Designing a nanobody against an IrrE N-terminal-like protein

The target is an IrrE N-terminal-like domain-containing protein from Eubacteriales. The site is a mostly helical surface that mixes hydrophobic, polar and charged side chains.

Target sequence: MTNLEHLLELARHEKIMLLYQKLRNCSRDKLLGLYVWDPVAPCIILDESLHHNERLHTCVLAEELGHHFSGIRRNFMITSPGQDRITVSKDETGAMRWATDYLVPDAELMYAVSKLKLRSCWELAEHFQVTQFFMWRKLGFLRTCFRNTGIKVRSRDIFTVEMVPCMEIPAGMAR

Starting binder, a 113-residue nanobody: QVQLQESGGGLVQPGGSLRLSCAASGTISKLFNYGWYRQAPGKERELVASIRFNDITTYAESVEGRFTISRDNVKNTLYLQMNSLKPEDTAMYYCRDYRTGSWGQGTQVTVSS

A model of the two together, with the target as the first chain:
Amino acid sequence: MTNLEHLLELARHEKIMLLYQKLRNCSRDKLLGLYVWDPVAPCIILDESLHHNERLHTCVLAEELGHHFSGIRRNFMITSPGQDRITVSKDETGAMRWATDYLVPDAELMYAVSKLKLRSCWELAEHFQVTQFFMWRKLGFLRTCFRNTGIKVRSRDIFTVEMVPCMEIPAGMAR
Amino acid sequence: QVQLQESGGGLVQPGGSLRLSCAASGTISKLFNYGWYRQAPGKERELVASIRFNDITTYAESVEGRFTISRDNVKNTLYLQMNSLKPEDTAMYYCRDYRTGSWGQGTQVTVSS
Repeated sequence: MTNLEHLLELARHEKIMLLYQKLRNCSRDKLLGLYVWDPVAPCIILDESLHHNERLHTCVLAEELGHHFSGIRRNFMITSPGQDRITVSKDETGAMRWATDYLVPDAELMYAVSKLKLRSCWELAEHFQVTQFFMWRKLGFLRTCFRNTGIKVRSRDIFTVEMVPCMEIPAGMAR
Repeated sequence: QVQLQESGGGLVQPGGSLRLSCAASGTISKLFNYGWYRQAPGKERELVASIRFNDITTYAESVEGRFTISRDNVKNTLYLQMNSLKPEDTAMYYCRDYRTGSWGQGTQVTVSS
């Protein structure tokens, strides 16, 4: 079972209606997915082009599921230049954190870096079958020691990834 | 929200065995990812074992070959079988549901002669 097949089953389990359409850009950025919250019939709408790019399809679906599981109870639709961008940015971070924690669990990432000796973002992206952008976002979330993982990512680029133990520093001083 | 409750901890001699259980208020499912973590006094919480969909498992180096993570969808329970226990395995053990990020309350394991 692939990650995509798993996420499709997860969406079905959560009774989320999944639709594929040709999505139009509302801004300069290509719109690949939408999550529409509803207490009875939540919906994920994905762009049809994702059928031809399994890895990107997986990452986009995971992010939309992140909106569902991160607990923010509002509609994520139609981008506008002002208010919606601010709201979408906050929600996208939470959704992306959920998605990256789900497809690239901290435990498996630690194993891949420390035991399998995968050292670059692209090596890790290949291992986890995610896009390099998705992996870069995961690594970004680990640059601070604020979770119960006890580790952080020290490297600042995609060519060398190092994971080190968190230092014993009070939480308010770690950033 | 899924609530998790660990059990099965206790006092055991070196070389002994324990089986930890994690009961969920929701469903333990083969579709979801779970993990066992532990925290010894004065140390940070660390991964012990994880299980993802299709029963793909990952173990910390310190427990590989001695510990086994499993789940029973009928009993709605996640397990950690711990064999050949050592004093360094002494810790509070926690289960986690990666789907929701939920943690259990923990169960104490103490290995002493």

All structures and binding effects here are computed estimates, untested by experiment. Residues are numbered sequentially along each chain, with no antibody scheme. Each candidate is built on the baseline, the best design so far, and compared with it.

Does swapping the binder's Leu31 to Phe and Arg99 to Asn damage binding? It doesn't; predicted binding improves, and this becomes the baseline. The starting design has no reliable placement on the target, but this one does. Phe31, in CDR1, lies against the target's Glu9, Leu10 and His13, and its backbone hydrogen-bonds to Tyr102. Asn99, in CDR3, meets the target's Phe69 and hydrogen-bonds to Trp98. A broad ring may cover the helix better than leucine, though neither swap is tested alone.

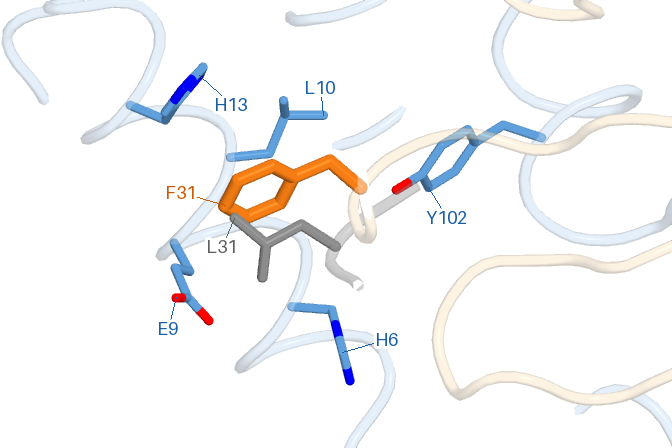
Leu31 to Phe, with the old side chain gray, the new one orange, and the target's His6, Glu9, Leu10, His13 and Tyr102 blue. These views use one predicted model apiece and draw its polar contacts as dashes; a bond that most other predictions lack is treated as absent in the text.

Would Lys30 to Arg, Arg52 to Ser and Asn99 back to Arg hurt the binder's grip? No, the modeled grip improves, and all three swaps carry forward. Arg30 keeps the salt bridge that lysine makes to the target's Glu9. In CDR2, Ser52 gives up arginine's packing against the target's Pro105 and Glu108, and trades a salt bridge with Glu108 for a hydrogen bond. Arg99 stays against the target's Phe69 but loses the bond to Trp98.

Elsewhere, binder Ile56 gains contact with target Glu108, while binder Leu47 leaves target Met110. The small serine may let CDR2 settle differently, but credit belongs to the set.

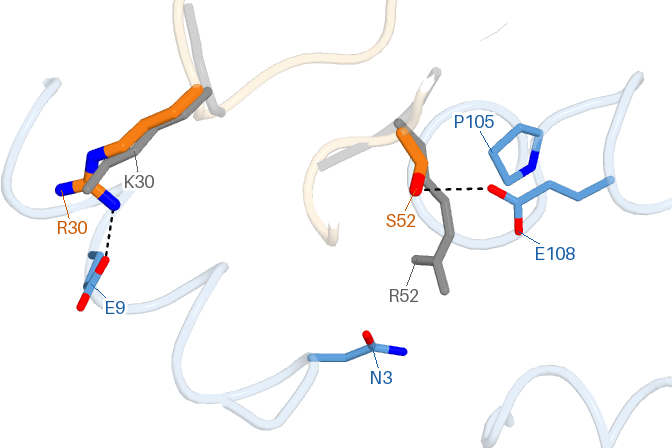
Arg52 to Ser and Lys30 to Arg, with the target's Asn3, Glu9, Pro105 and Glu108.

Does Phe53 to Tyr lose or gain affinity? It loses predicted affinity, so the baseline stays. Phe53, in CDR2, nestles among the target's Asn3, His6, Tyr102 and Leu103. Tyrosine keeps His6 and Tyr102 and hydrogen-bonds to Asn3, but loses Leu103. The new bond probably fails to repay the lost hydrophobic contact and the cost of taking a hydroxyl out of water.

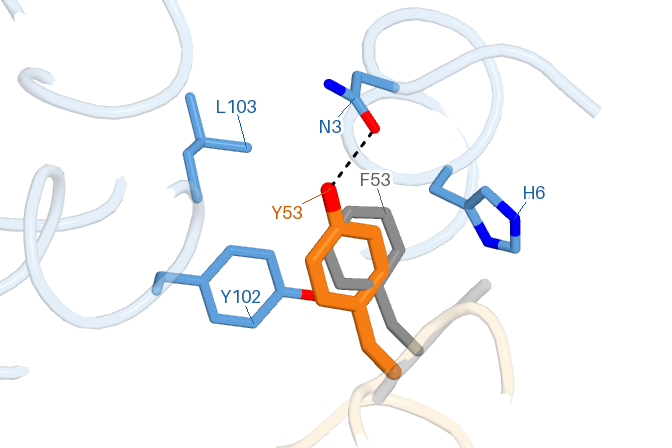
Phe53 to Tyr, with the target's Asn3, His6, Tyr102 and Leu103.

Is Phe31 to Ile damaging to binding? It is; predicted binding suffers badly. Phenylalanine spans the target's Glu9, Leu10 and His13, whereas the isoleucine candidate cannot be placed reliably. Both side chains are hydrophobic, so shape seems to matter: a shorter, branched one may not replace a flat ring.

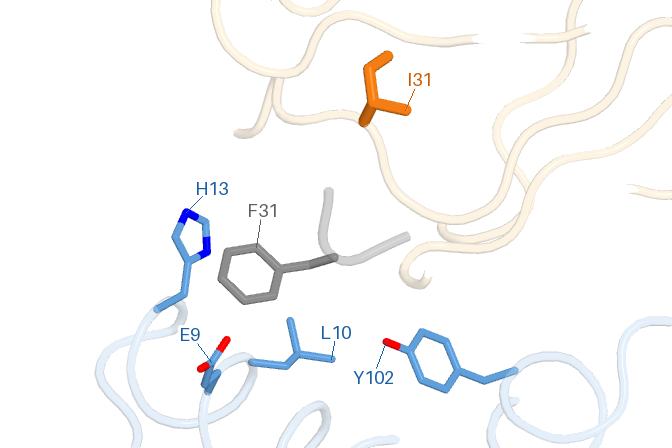
Phe31 to Ile, overlaid on the baseline pose, with the target's Glu9, Leu10, His13 and Tyr102.

Would Phe31 to Thr, Ser50 to Met and Ser52 to Asn weaken the grip? Yes, the predicted grip is far weaker, with no dependable pose. The swaps remove the ring from the target's Leu10 and His13, replace the serine bonded to its Glu108, and add bulk where Ser50 only grazes its Ala107. Losing the ring could be enough, but the effects cannot be separated.

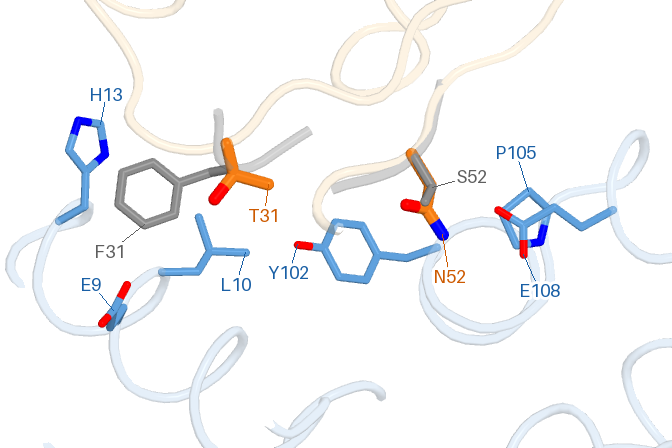
Phe31 to Thr and Ser52 to Asn, overlaid on the baseline pose, with the target's Leu10, His13 and Glu108.

Is affinity lost or gained with Phe53 to Ser and Thr58 to His? Much is predicted to be lost, and the binder's placement becomes uncertain. Serine is probably too small to fill the ring's space by the target's His6, Tyr102 and Leu103. Histidine may also fit poorly where Thr58, in CDR2, rests on the target's Ala107 and Glu108.

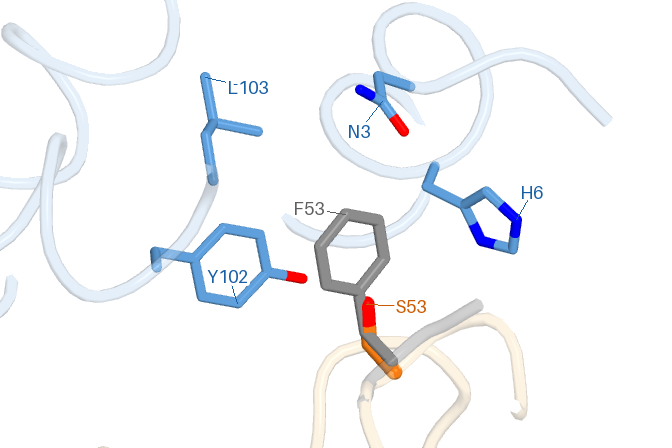
Phe53 to Ser, overlaid on the baseline pose, with the target's Asn3, His6, Tyr102 and Leu103.

Do Arg30 to Lys, Ser52 to Arg and Ile56 to Met damage binding? They do; computed binding falls sharply, and no trustworthy pose emerges. In the baseline, Arg30 pairs with the target's Glu9, while Ser52 and Ile56 meet its Glu108. Lys30 and Arg52 both appear in an earlier design that docks, so neither is forbidden in itself. Long side chains at both 52 and 56 might crowd each other.

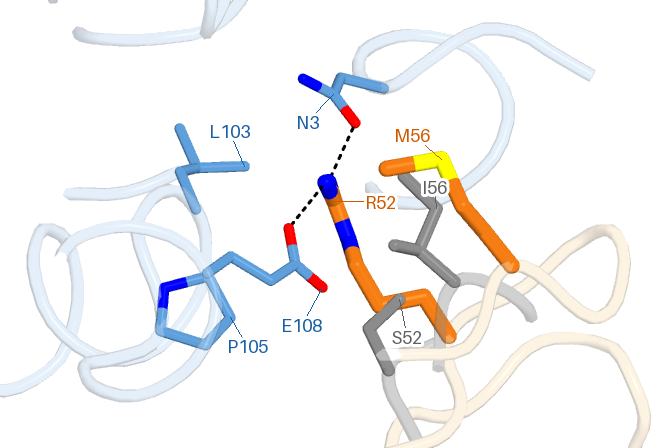
Ser52 to Arg and Ile56 to Met, with the target's Asn3, Leu103, Pro105 and Glu108.

Would Thr58 to Asn hurt the binder's hold? Yes, it is expected to weaken it. Threonine touches the target's Ala107 and Glu108, while asparagine keeps only Ala107. The pose shifts, parting binder Leu47 from target Ala107 and breaking the hydrogen bond from binder Asn54 to target Asn3. Threonine's compact branch may help seat the surrounding surface.

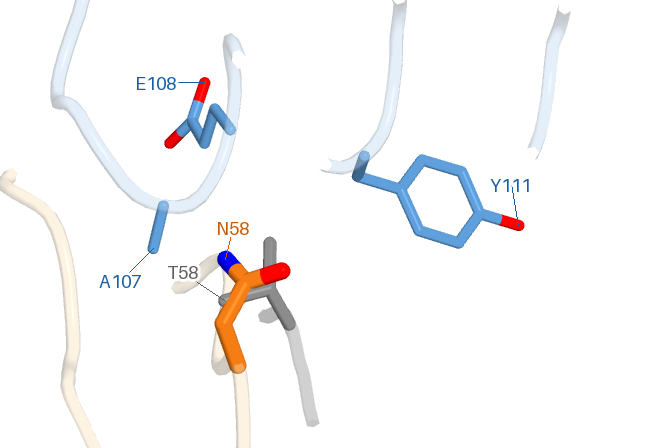
Thr58 to Asn, with the target's Ala107, Glu108 and Tyr111.

Does Asn54 to Arg lose or gain affinity? It gains predicted affinity and becomes the baseline. This CDR2 position keeps its hydrogen bond to the target's Asn3, and now also bonds to the backbone of Leu103 and forms a salt bridge with Glu108. Arginine's reach and positively charged tip, rich in hydrogen-bond donors, seem well suited to linking these partners. Binder Phe53 loses contact with target Asn3, apparently an affordable price.

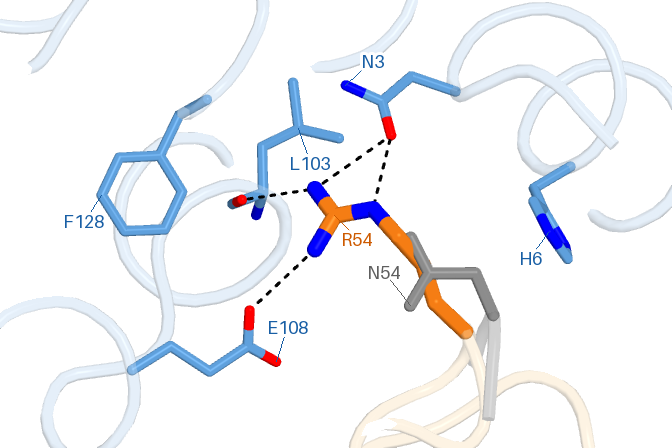
Asn54 to Arg, with the target's Asn3, His6, Leu103, Glu108 and Phe128.

Do Phe31 to Leu, Asn33 to Ala and Phe53 to Gly harm binding? They do; modeled binding is far worse, with no settled placement. The candidate loses the rings that meet the target's Leu10, His13, His6 and Leu103. Alanine also lacks the amide with which Asn33, in CDR1, bonds to the backbone of target Tyr102. Any of these losses could contribute.

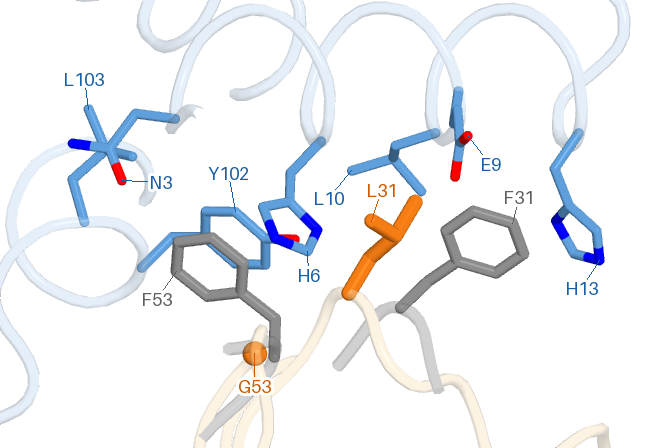
Phe31 to Leu and Phe53 to Gly, overlaid on the baseline pose, with the target's His6, Leu10, His13, Tyr102 and Leu103.

Would Phe32 to Leu, Asn33 to Ile and Phe53 to Met loosen the grip? Yes, the prediction is a much looser grip and no credible pose. Phe32, in CDR1, sits against the target's Leu10 and Phe69 in the baseline. The replacements are all hydrophobic, but they lack the flat faces of Phe32 and Phe53, and isoleucine cannot make Asn33's side-chain bond to target Tyr102. Greasiness alone appears insufficient.

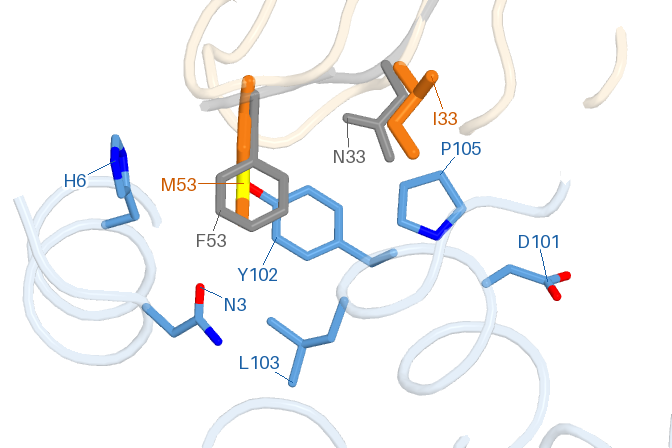
Phe53 to Met and Asn33 to Ile, overlaid on the baseline pose, with the target's His6, Asp101, Tyr102 and Leu103.

Does affinity fall or rise with Phe53 to Val? Predicted affinity falls steeply, and the binder no longer docks convincingly. Valine probably cannot span the target's His6, Tyr102 and Leu103 as the ring does. Together with the tyrosine result, this suggests the position needs both size and a nonpolar tip.

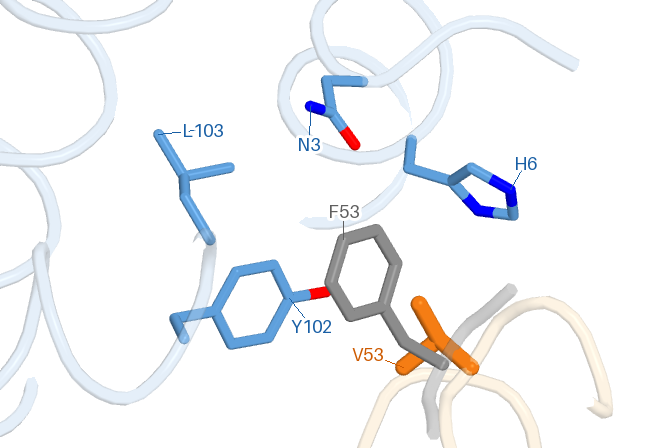
Phe53 to Val, with the target's Asn3, His6, Tyr102 and Leu103.

Is binding damaged by Phe31 to Trp, Phe32 to Val and Ser52 to His? It is; predicted binding suffers greatly, leaving the pose in doubt. Both phenylalanines lean on the target's Leu10, so enlarging one and shrinking the other may spoil a shared fit. Histidine also adds bulk where serine bonds to target Glu108. Whether tryptophan alone would be tolerated is unknown.

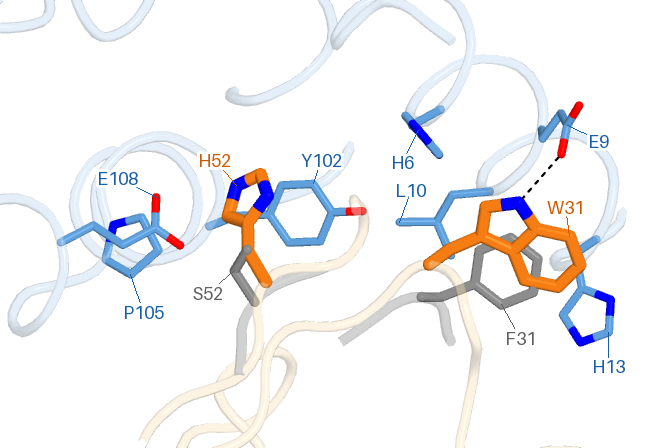
Phe31 to Trp and Ser52 to His, with the target's Leu10, His13, Pro105 and Glu108.

Would Ser50 to Asp and Ser52 to Arg hurt the grip? Yes, it is expected to weaken greatly, and no reliable pose remains. Aspartate puts a negative charge by the target's Ala107, perhaps too near Glu108. Arginine replaces serine's hydrogen bond to that glutamate and might compete with the binder's Arg54. Without a pose, both explanations are tentative.

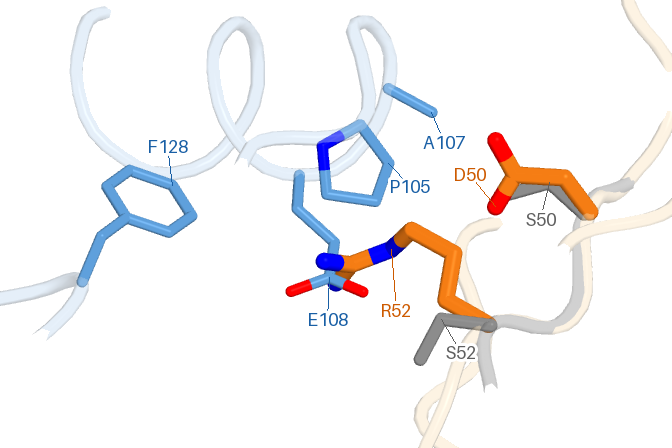
Ser52 to Arg and Ser50 to Asp, overlaid on the baseline pose, with the target's Pro105, Ala107, Glu108 and Phe128.

Do Phe32 to Leu, Phe53 to His and Arg96 to Gln lose or gain affinity? They lose a great deal of computed affinity, along with a clear placement. Leucine removes the ring beside the target's Leu10 and Phe69, and histidine brings a smaller, more polar ring to its Tyr102 and Leu103. Arg96, in CDR3, only brushes target Asn148, so the phenylalanine swaps are likelier causes, though neither is isolated.

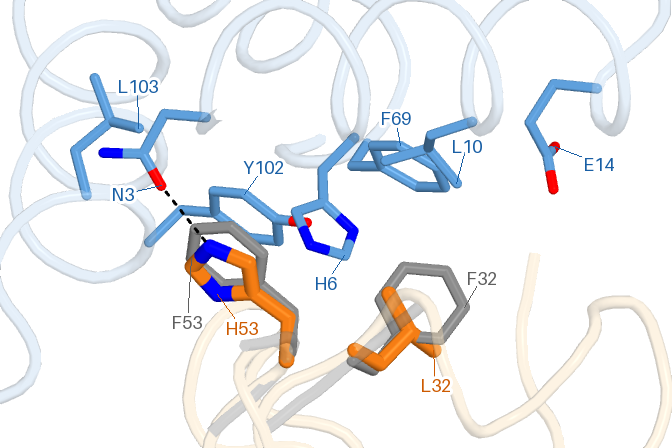
Phe53 to His and Phe32 to Leu, with the target's His6, Leu10, Phe69, Tyr102 and Leu103.

The best design overall carries Lys30 to Arg, Leu31 to Phe, Arg52 to Ser and Asn54 to Arg. It is predicted to bind far better than the start, with a confidently modeled interface.

Final sequence: QVQLQESGGGLVQPGGSLRLSCAASGTISRFFNYGWYRQAPGKERELVASISFRDITTYAESVEGRFTISRDNVKNTLYLQMNSLKPEDTAMYYCRDYRTGSWGQGTQVTVSS

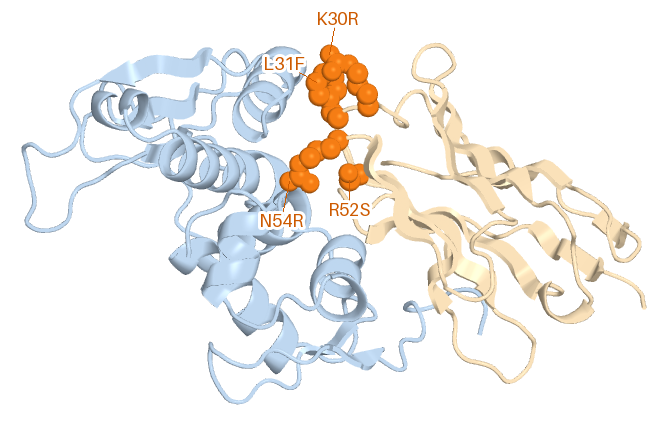
The final complex, with the target pale blue, the binder pale orange and side chains that differ from the start as orange spheres.

The predictions favor a binder with an aromatic core: Phe31 against the target's Glu9, Leu10 and His13, and Phe53 against its His6, Tyr102 and Leu103. Single swaps support both. Binder Phe32 extends that packing and Asn33 bonds to the target's backbone, though these two are only changed alongside other positions.

Around the core, the models favor positive charges facing the target's glutamates: Arg30 for Glu9 and, with more direct evidence, Arg54 for Glu108. The binder's small Ser52, with Ile56 and Thr58, completes the fit around that second glutamate. The predictions argue against trading the core rings for smaller side chains, adding a hydroxyl at 53, putting asparagine at 58, or making combined swaps that add bulk at 50, 52 and 56.